The target is the thiamin/hydroxymethyl pyrimidine-binding YkoF putative domain-containing protein of Koleobacter methoxysyntrophicus.

Target sequence: MSCQLAFYPLETKNINDAVNQVLSIIDTAPVQSETTPLNTLIFGELENIVKLLEKIASVMDKRGIKFAMQVSLSNHCGCKG

Starting antibody Fv, numbered sequentially along each chain: VH: QVQLVQSGAEVKKPGSSVKVSCKASGGTISKNPISWVRQAPGQGLEWMGWIFLRIDSLNYAQKFQGRVIITADESSNTAYMELNSLKSEDTAVYYCAKHTKFKSSRRRPKSVWVMGIWGQGTMVTVSS VL: DIVLTQTPLSLPVSLGDQASISCRSSQSLYDYYGDDSLHWYLQKPGQSPKLLIYKASKRFSGVPDRFSGSGSGTDFTLKISRVEAEDLGVYFCSQTELDLSTTFGAGTKLELK

In silico complex, binder last:
């Protein structure tokens, strides 16, 4: 399963900190990931990807960080694992 | 420069609980994963779990799931490990370790976390 | 479950000898990012473990260049070009999964003959 994630911090002067928190959440999840200038590509089991997306949203909400997030899921990818 | 100082040795009875503290100085405990690792006398190292307070995340080793509780308090800069329902085989030195952040080999922005800074250890003896 | 097998379990040496310690993984540790997620630690007598080598071959800060790590995939080696008294102790290899779940080898005791 692959996921294309674009994360947009909103109404915050701490954009880099918000992005770094999201990257830290992805870096400690049981998924593979690759960050590009446009988005983050995430590869793994669907259950782990869905839990990861929920975790990102809940942490940002708990910390009062406004955000938008675009997610595309595909069962077709040339990735390993 | 960063140091982790753990609470003192404890002697416990079977069936009881122990809570070991790990206080950081020269750095914060919230911005990095903090792992707990134990070592029974004459034995190897056994990873128990980590906490990453900044991102409100925990991960427990399957063996300890249900018996271990790892917490941290940012205001006191201290992590804690509590192990419940103690048995004689839980007799060990318990270490905390702060992960150090490294870069992956590729240009992709990926953090590699490795236990780079260790506390001095806390001996926990479980005996009747 | 990933199993790390270290050989030998005990390595008697004289000061000034070369030493070589093996760690073999039950599964490839080569990751998506082009790194081997294998690390080496030294635990000196009465002390906590200390990181020596990370990502199979990178020396941690303050580690002398007489320590070198090599290997990829399933077979890894730690070498000490000239053993000093401060190098005595137990060497552990370790692997880290994507979620930072960690396994250690059983250890190799480097001791004087």
């Amino acid at each position: 399963m692959s996921c294309q994630l674009a994360f947009y911090p909103l109404e915050t002067k701490n954009i880099n900190d918000a992005v770094n928190q999201v990257l830290s959440i992805i870096d400690t999840a049981p998924v593979q990931s690759e960050t590009t200038p446009l988005n983050t590509l995430i590869f793994g089991e669907l259950e782990n990807i869905v839990k990861l997306l929920e975790k990102i949203a809940s942490v940002m909400d708990k910390r009062g960080i406004k955000f938008a997030m675009q997610v595309s899921l595909s069962n077709h990818c040339g990735c390993k694992g | 420069q960063v140091q982790l100082v753990q609470s003192g040795a404890e002697v416990k009875k079977p069936g009881s609980s122990v809570k070991v503290s790990c206080k950081a100085s020269g750095g914060t405990i919230s911005k990095n994963p903090i792992s707990w690792v134990r070592q029974a006398p004459g034995q190897g190292l056994e990873w128990m779990g980590w906490i990453f307070l900044r991102i409100d995340s925990l991960n427990y080793a399957q063996k300890f799931q249900g018996r271990v509780i790892i917490t941290a308090d940012e205001s006191s800069n201290t992590a804690y490990m509590e192990l419940n329902s103690l048995k004689s085989e839980d007799t060990a030195v318990y270490y905390c370790a702060k992960h150090t952040k490294f870069k992956s080999s590729r240009r992709r922005p990926k953090s590699v976390w490795v236990m780079g800074i260790w506390g001095q250890g806390t001996m926990v003896t479980v005996s009747s | 479950d990933i199993v790390l097998t270290q050989t030998p379990l005990s390595l008697p040496v004289s000061l000034g000898d070369q030493a070589s310690i093996s760690c073999r993984s039950s599964q490839s540790l080569y990751d998506y990012y082009g790194d081997d997620s294998l690390h080496w630690y030294l635990q000196k007598p009465g002390q906590s473990p200390k990181l020596l080598i990370y990502k199979a071959s990178k020396r941690f800060s303050g580690v002398p260049d007489r320590f070198s790590g090599s290997g990829s995939g399933t077979d890894f080696t730690l070498k000490i070009s000239r053993v000093e008294a401060e190098d005595l102790g137990v060497y552990f290899c370790s692997q880290t999964e994507l979620d930072l779940s960690t396994t250690f080898g059983a250890g190799t005791k480097l001791e004087l003959k």

All structures and binding changes described here are computational predictions, not experimental observations.

## Heavy-chain I55

In the starting design, the first template, heavy-chain I55 rests against target helix residues Q21, S24 and I25. What does I55->M do?

Predicted affinity falls sharply, and the mutant has no reliable modelled pose. A compact, branched side chain probably suits this surface better than long, flexible methionine.

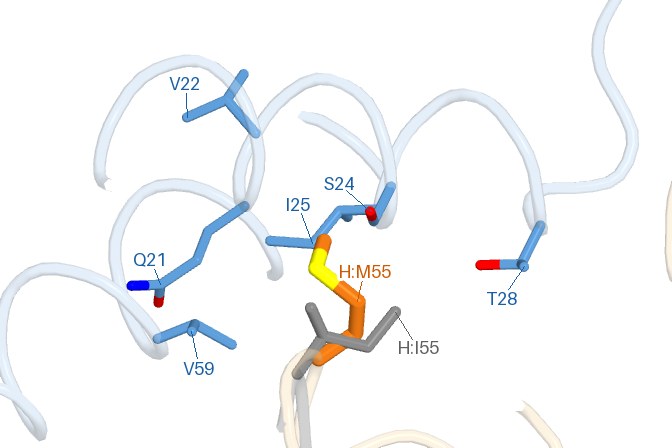
Heavy-chain I55->M, overlaid on the template's pose, with the old side chain gray, the new one orange and target residues, including Q21, S24 and I25, blue. The close-ups each come from a single predicted structure, whose polar contacts are dashed; some don't hold up in repeat predictions, and the text doesn't count them.

## Heavy-chain K101 and P109

Heavy-chain K101 makes no steady target contact, while P109 lies against target T35. How do K101->R and P109->R fare together?

The mutant is predicted to bind better and becomes the template. R101 still lacks a steady contact, R109 only grazes target D27, and heavy-chain R108 loses its salt bridge to target E34. These contacts do not explain the gain.

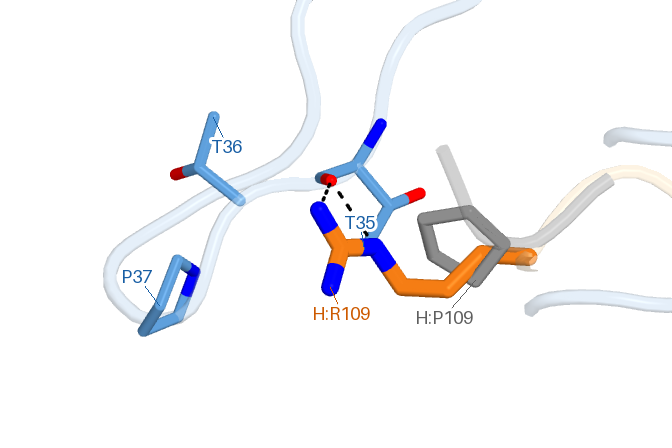
Heavy-chain P109->R near target T35, T36 and P37.

## Heavy-chain S111, light-chain D99

The backbone of heavy-chain S111 hydrogen-bonds to target D27, and light-chain D99 touches target P30. What follows from S111->N with D99->E?

Predicted affinity is lower. N111 bonds to D27 and E99 adds contact with target A29, but heavy-chain K110 loses its bond to D27's backbone. Either larger residue may disturb the fit.

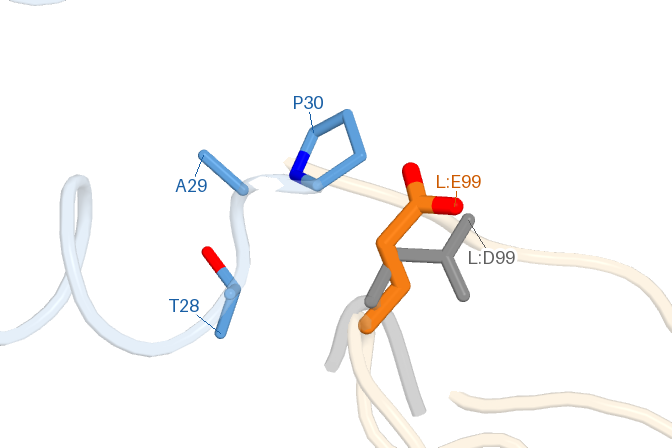
Light-chain D99->E beside target A29 and P30.

## Heavy-chain D56

Heavy-chain D56 forms a salt bridge with target K62, and its backbone bonds to target K55. Does D56->E matter?

The substitution is predicted to be neutral, so the template stays. E56 keeps both interactions and also pairs with target R63, suggesting that either acid suits this basic patch.

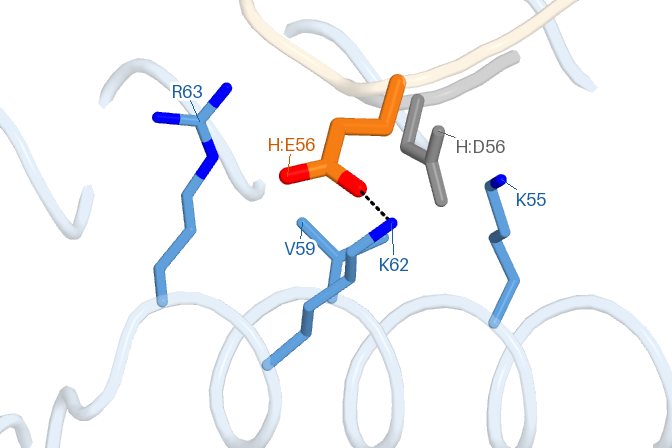
Heavy-chain D56->E among target K55, K62 and R63.

## Heavy-chain S57

Heavy-chain S57 only brushes target K55. What happens with S57->D?

The mutant is predicted to bind much worse. D57 forms a salt bridge with K55, but the pose shifts, separating heavy-chain W50 from target T28 and heavy-chain F52 from target S24. The lost packing seems to outweigh the charge pair.

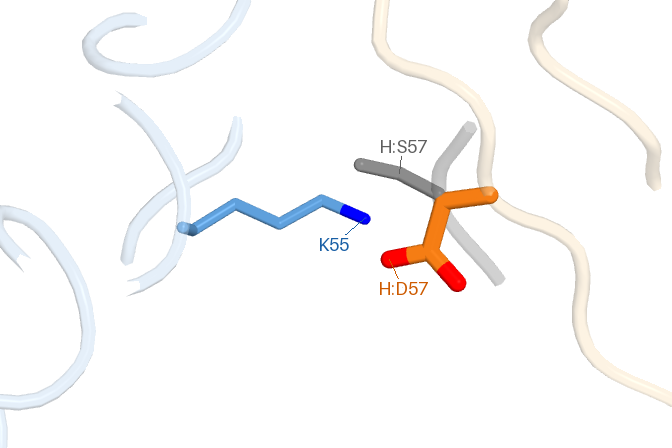
Heavy-chain S57->D beside target K55.

## Heavy-chain R54 and K110

Heavy-chain R54 pairs with target D17 and bonds through its backbone to target R63. Heavy-chain K110 engages target D27's charge and backbone. What do R54->S and K110->Y do?

Together they are predicted to be highly damaging, leaving no dependable pose. Removing two positive charges that face acids is a plausible cause, though their effects cannot be separated.

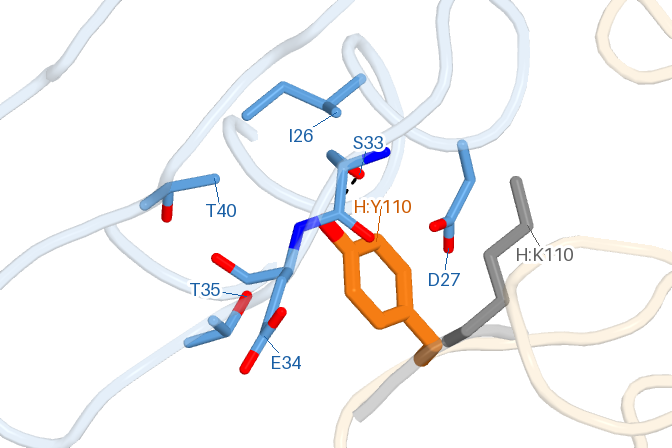
Heavy-chain K110->Y near target I26, D27 and S33.

## Heavy-chain W50

Heavy-chain W50 sits against target T28. What is the effect of W50->L?

Predicted affinity falls steeply, and the binder cannot be placed with confidence. Leucine is also hydrophobic, but probably too small to replace the broad ring.

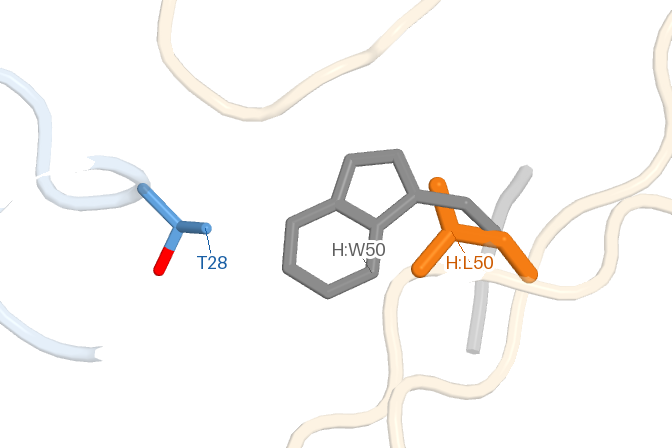
Heavy-chain W50->L beside target T28.

## Heavy-chain W50 and S57

With heavy-chain W50 against target T28 and heavy-chain S57 skimming target K55, how do W50->Q and S57->R fare?

The pair is predicted to be strongly deleterious, with no trustworthy pose. Losing the ring may suffice, although arginine could also repel K55.

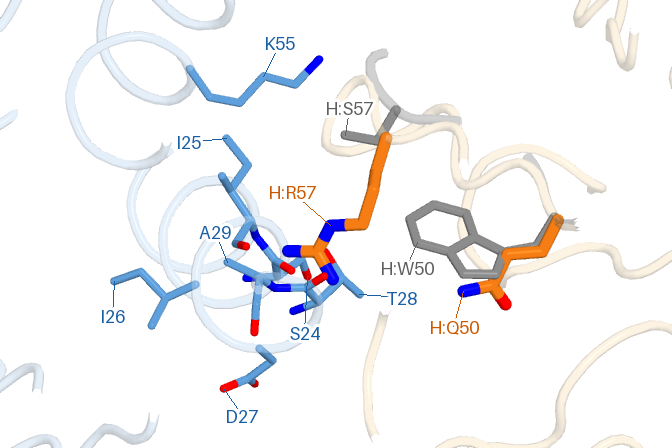
Heavy-chain W50->Q and S57->R, overlaid on the template's pose, near target T28 and K55.

## Heavy-chain I55 revisited

Heavy-chain I55 still contacts target Q21, S24 and I25. What does I55->V change?

It is predicted to be tolerated, with about the same affinity, and the template keeps isoleucine. Valine loses Q21 but holds S24 and I25, while contacts elsewhere come and go. Its branched shape may preserve enough of the fit.

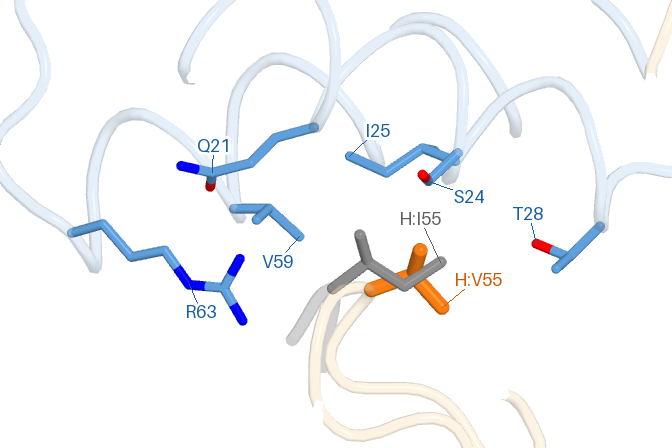
Heavy-chain I55->V near target Q21, S24 and I25.

## Light-chain Y33

Light-chain Y33 touches target S33 and hydrogen-bonds to its side chain and backbone. What comes of Y33->W?

Predicted affinity rises, and this mutant becomes the template. W33 trades those bonds for packing against target E34 and F43, while heavy-chain R108 and K110 gain bonds to the target's backbone. The larger ring may seat the binder better.

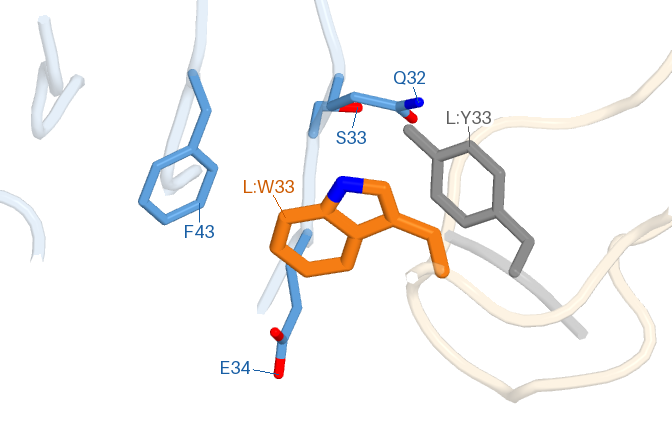
Light-chain Y33->W with target S33, E34 and F43.

## Light-chain D99

Light-chain D99 lies against target P30. Does D99->N make a difference?

Predicted affinity is far lower. N99 still touches P30, so the contacts offer no explanation, though the lost negative charge might matter.

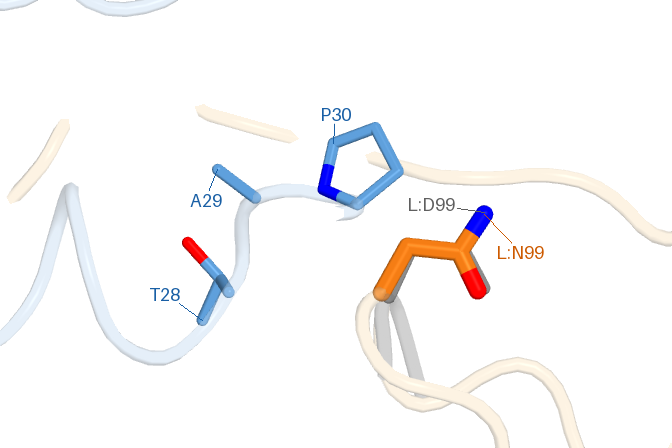
Light-chain D99->N near target T28, A29 and P30.

## Heavy-chain K31 and R54

Heavy-chain K31 has no steady target partner, whereas R54 contacts target D17, Q21 and R63. What results from K31->R with R54->L?

The mutant is predicted to bind far worse. R31 takes over the D17 salt bridge but approaches positively charged R63, and L54 rests on target Q21 and I25. Repulsion or the loss of R54's polar contacts could be responsible.

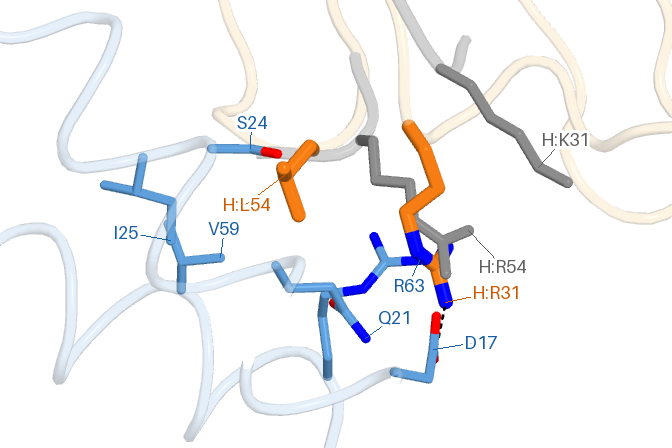
Heavy-chain K31->R and R54->L near target D17, Q21 and R63.

## Heavy-chain K31 and I55

Heavy-chain K31 lacks a steady contact, while I55 touches target Q21, S24 and I25 and now bonds through its backbone to target K55. What about K31->R with I55->V?

Predicted affinity falls greatly. R31 pairs with target D17, but V55 keeps only S24 and I25, and heavy-chain F52, S57 and R108 lose contacts. Valine's earlier tolerance may depend on the surrounding sequence.

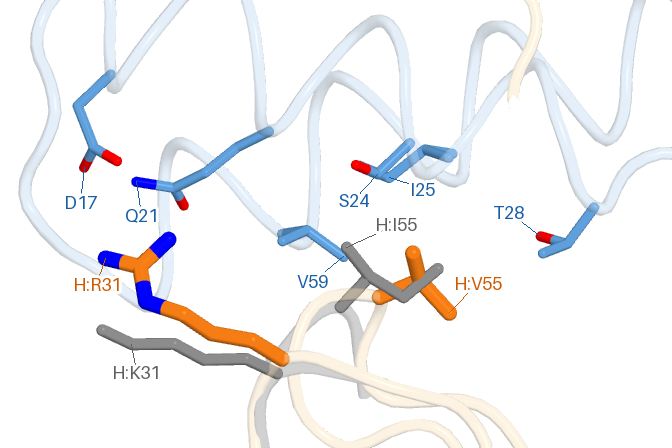
Heavy-chain K31->R and I55->V near target D17, S24 and I25.

## Heavy-chain R54 and W113

Heavy-chain R54 contacts target D17, Q21 and R63, and heavy-chain W113 leans on and hydrogen-bonds to target D27. How do R54->L and W113->N fare?

The combination is predicted to be very damaging. L54 keeps Q21 and R63 but cannot pair with D17, and N113 scarcely reaches D27. Weaker engagement of either acid could explain this.

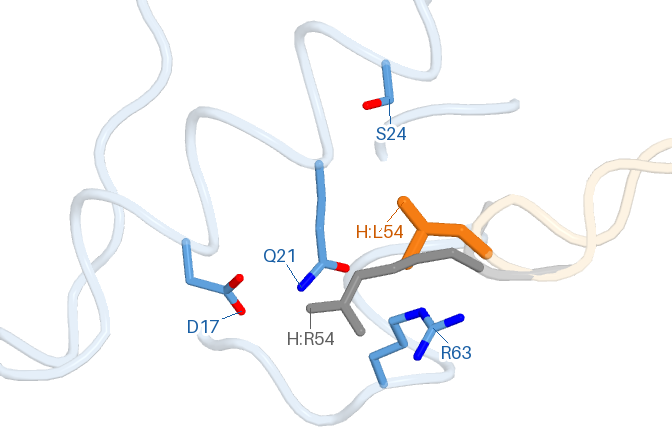
Heavy-chain R54->L near target D17, Q21 and R63.

## Heavy-chain K110

Heavy-chain K110 now hydrogen-bonds to the backbone of target I26, D27, A29 and V31. What does K110->V do?

Predicted affinity is much lower, and no convincing pose emerges. Valine lacks the reach and the amine to bond with backbone carbonyls, which probably removes an anchor.

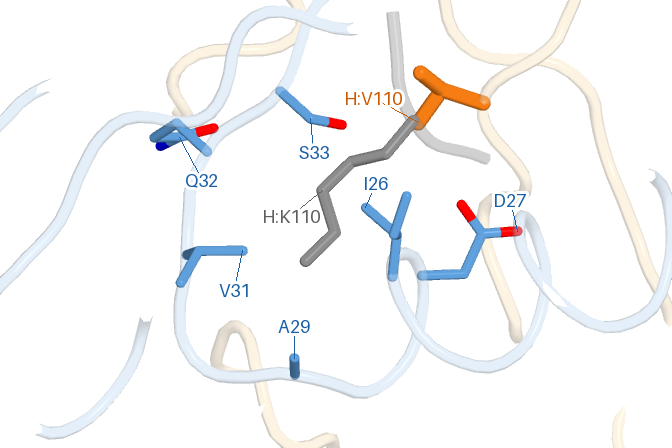
Heavy-chain K110->V, overlaid on the template's pose, with target I26, D27, A29 and V31.

## Heavy-chain R108 and R109

Heavy-chain R108 lies along target T35, bonded backbone to backbone, while heavy-chain R109 grazes target S33 and E34. What follows from R108->K with R109->Y?

The mutant is predicted to bind much worse, and its placement is uncertain. Either substitution might unsettle the loop's fit against the target strand.

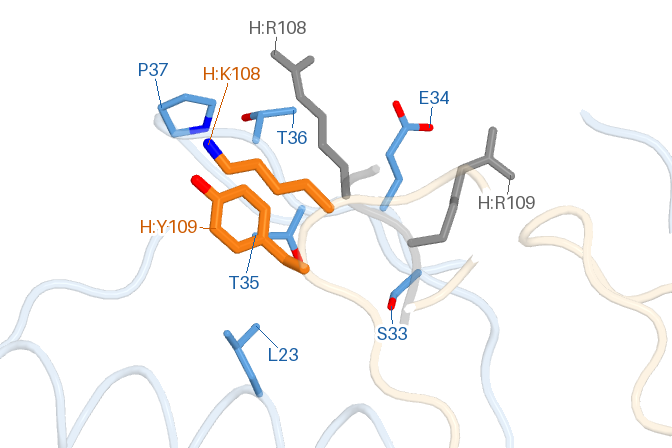
Heavy-chain R108->K and R109->Y, overlaid on the template's pose, near target S33, E34 and T35.

## Heavy-chain K31, light-chain D31

Heavy-chain K31 has no steady contact, and light-chain D31 just brushes target Q32. What happens with K31->R and D31->G?

The pair is predicted to be beneficial and enters the template. R31 forms a salt bridge with target D17. G31 has no steady contact, but light-chain Y32 gains a bond to target S33's backbone, while light-chain W33 leaves target F43. R31 also bridged D17 in two poorer mutants, so any benefit from it probably depends on context, and glycine may contribute.

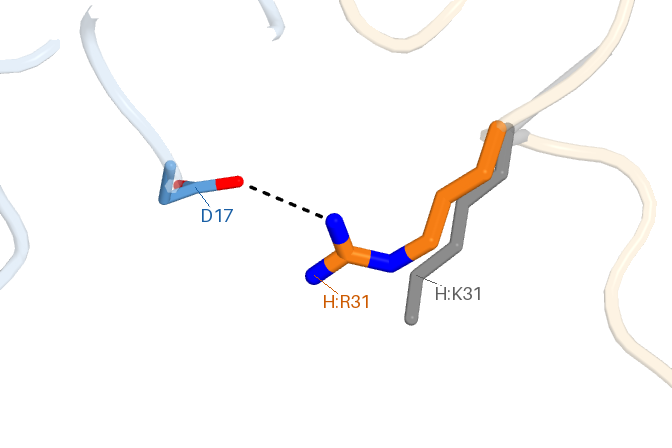
Heavy-chain K31->R beside target D17.

## Heavy-chain S111, light-chain Y32

Heavy-chain S111 bonds through its backbone to target D27. Light-chain Y32 covers target Q32 and S33, bonding to the latter's backbone. What do S111->A and Y32->R do?

Predicted affinity falls sharply. A111 hardly meets D27, R32 makes only a backbone bond to Q32, and heavy-chain R31 loses target D17. Losing either the aromatic packing or the D27 bond may loosen the interface.

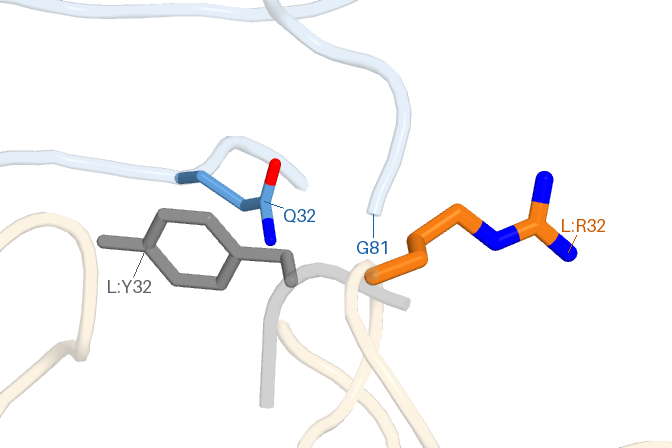
Light-chain Y32->R near target Q32 and G81, with the template overlaid on the mutant's pose.

## What the predictions favor

The best design carries heavy-chain K31->R, K101->R and P109->R with light-chain D31->G and Y33->W. It has a confidently modelled interface and is predicted to bind far better than the start.

Its sequence: VH: QVQLVQSGAEVKKPGSSVKVSCKASGGTISRNPISWVRQAPGQGLEWMGWIFLRIDSLNYAQKFQGRVIITADESSNTAYMELNSLKSEDTAVYYCAKHTRFKSSRRRRKSVWVMGIWGQGTMVTVSS VL: DIVLTQTPLSLPVSLGDQASISCRSSQSLYGYWGDDSLHWYLQKPGQSPKLLIYKASKRFSGVPDRFSGSGSGTDFTLKISRVEAEDLGVYFCSQTELDLSTTFGAGTKLELK

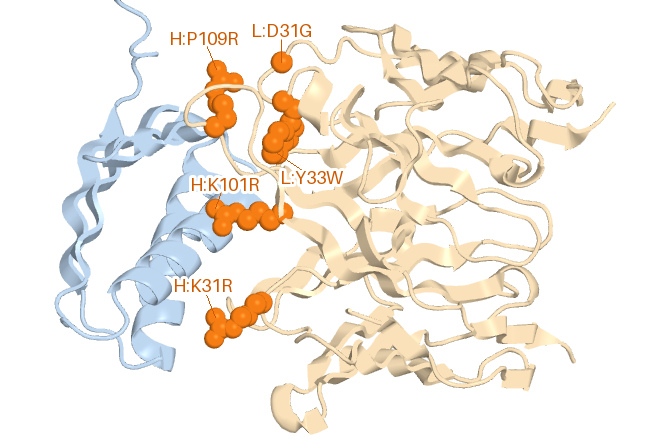
The final complex, with the target pale blue, the binder pale orange and side chains that differ from the start as orange spheres.

Against target Q21 to T28, the predictions favor aromatic heavy-chain W50 and F52 and branched I55. Around this packing they favor complementary charges: heavy-chain R31 and R54 at target D17, and an acid at heavy-chain 56 facing target K62.

At target D27 and the adjoining backbone, they favor hydrogen bonds from heavy-chain K110, S111 and W113. Along the target strand from Q32 to T36, they favor heavy-chain R108 and R109 and aromatic residues at light-chain 32 and 33, with light-chain D99 kept beside target P30.

They disfavor shrinking heavy-chain W50 or K110, methionine at heavy-chain 55, aspartate at heavy-chain 57 and asparagine at light-chain 99. An added salt bridge does not by itself ensure higher predicted affinity, especially when existing packing is lost.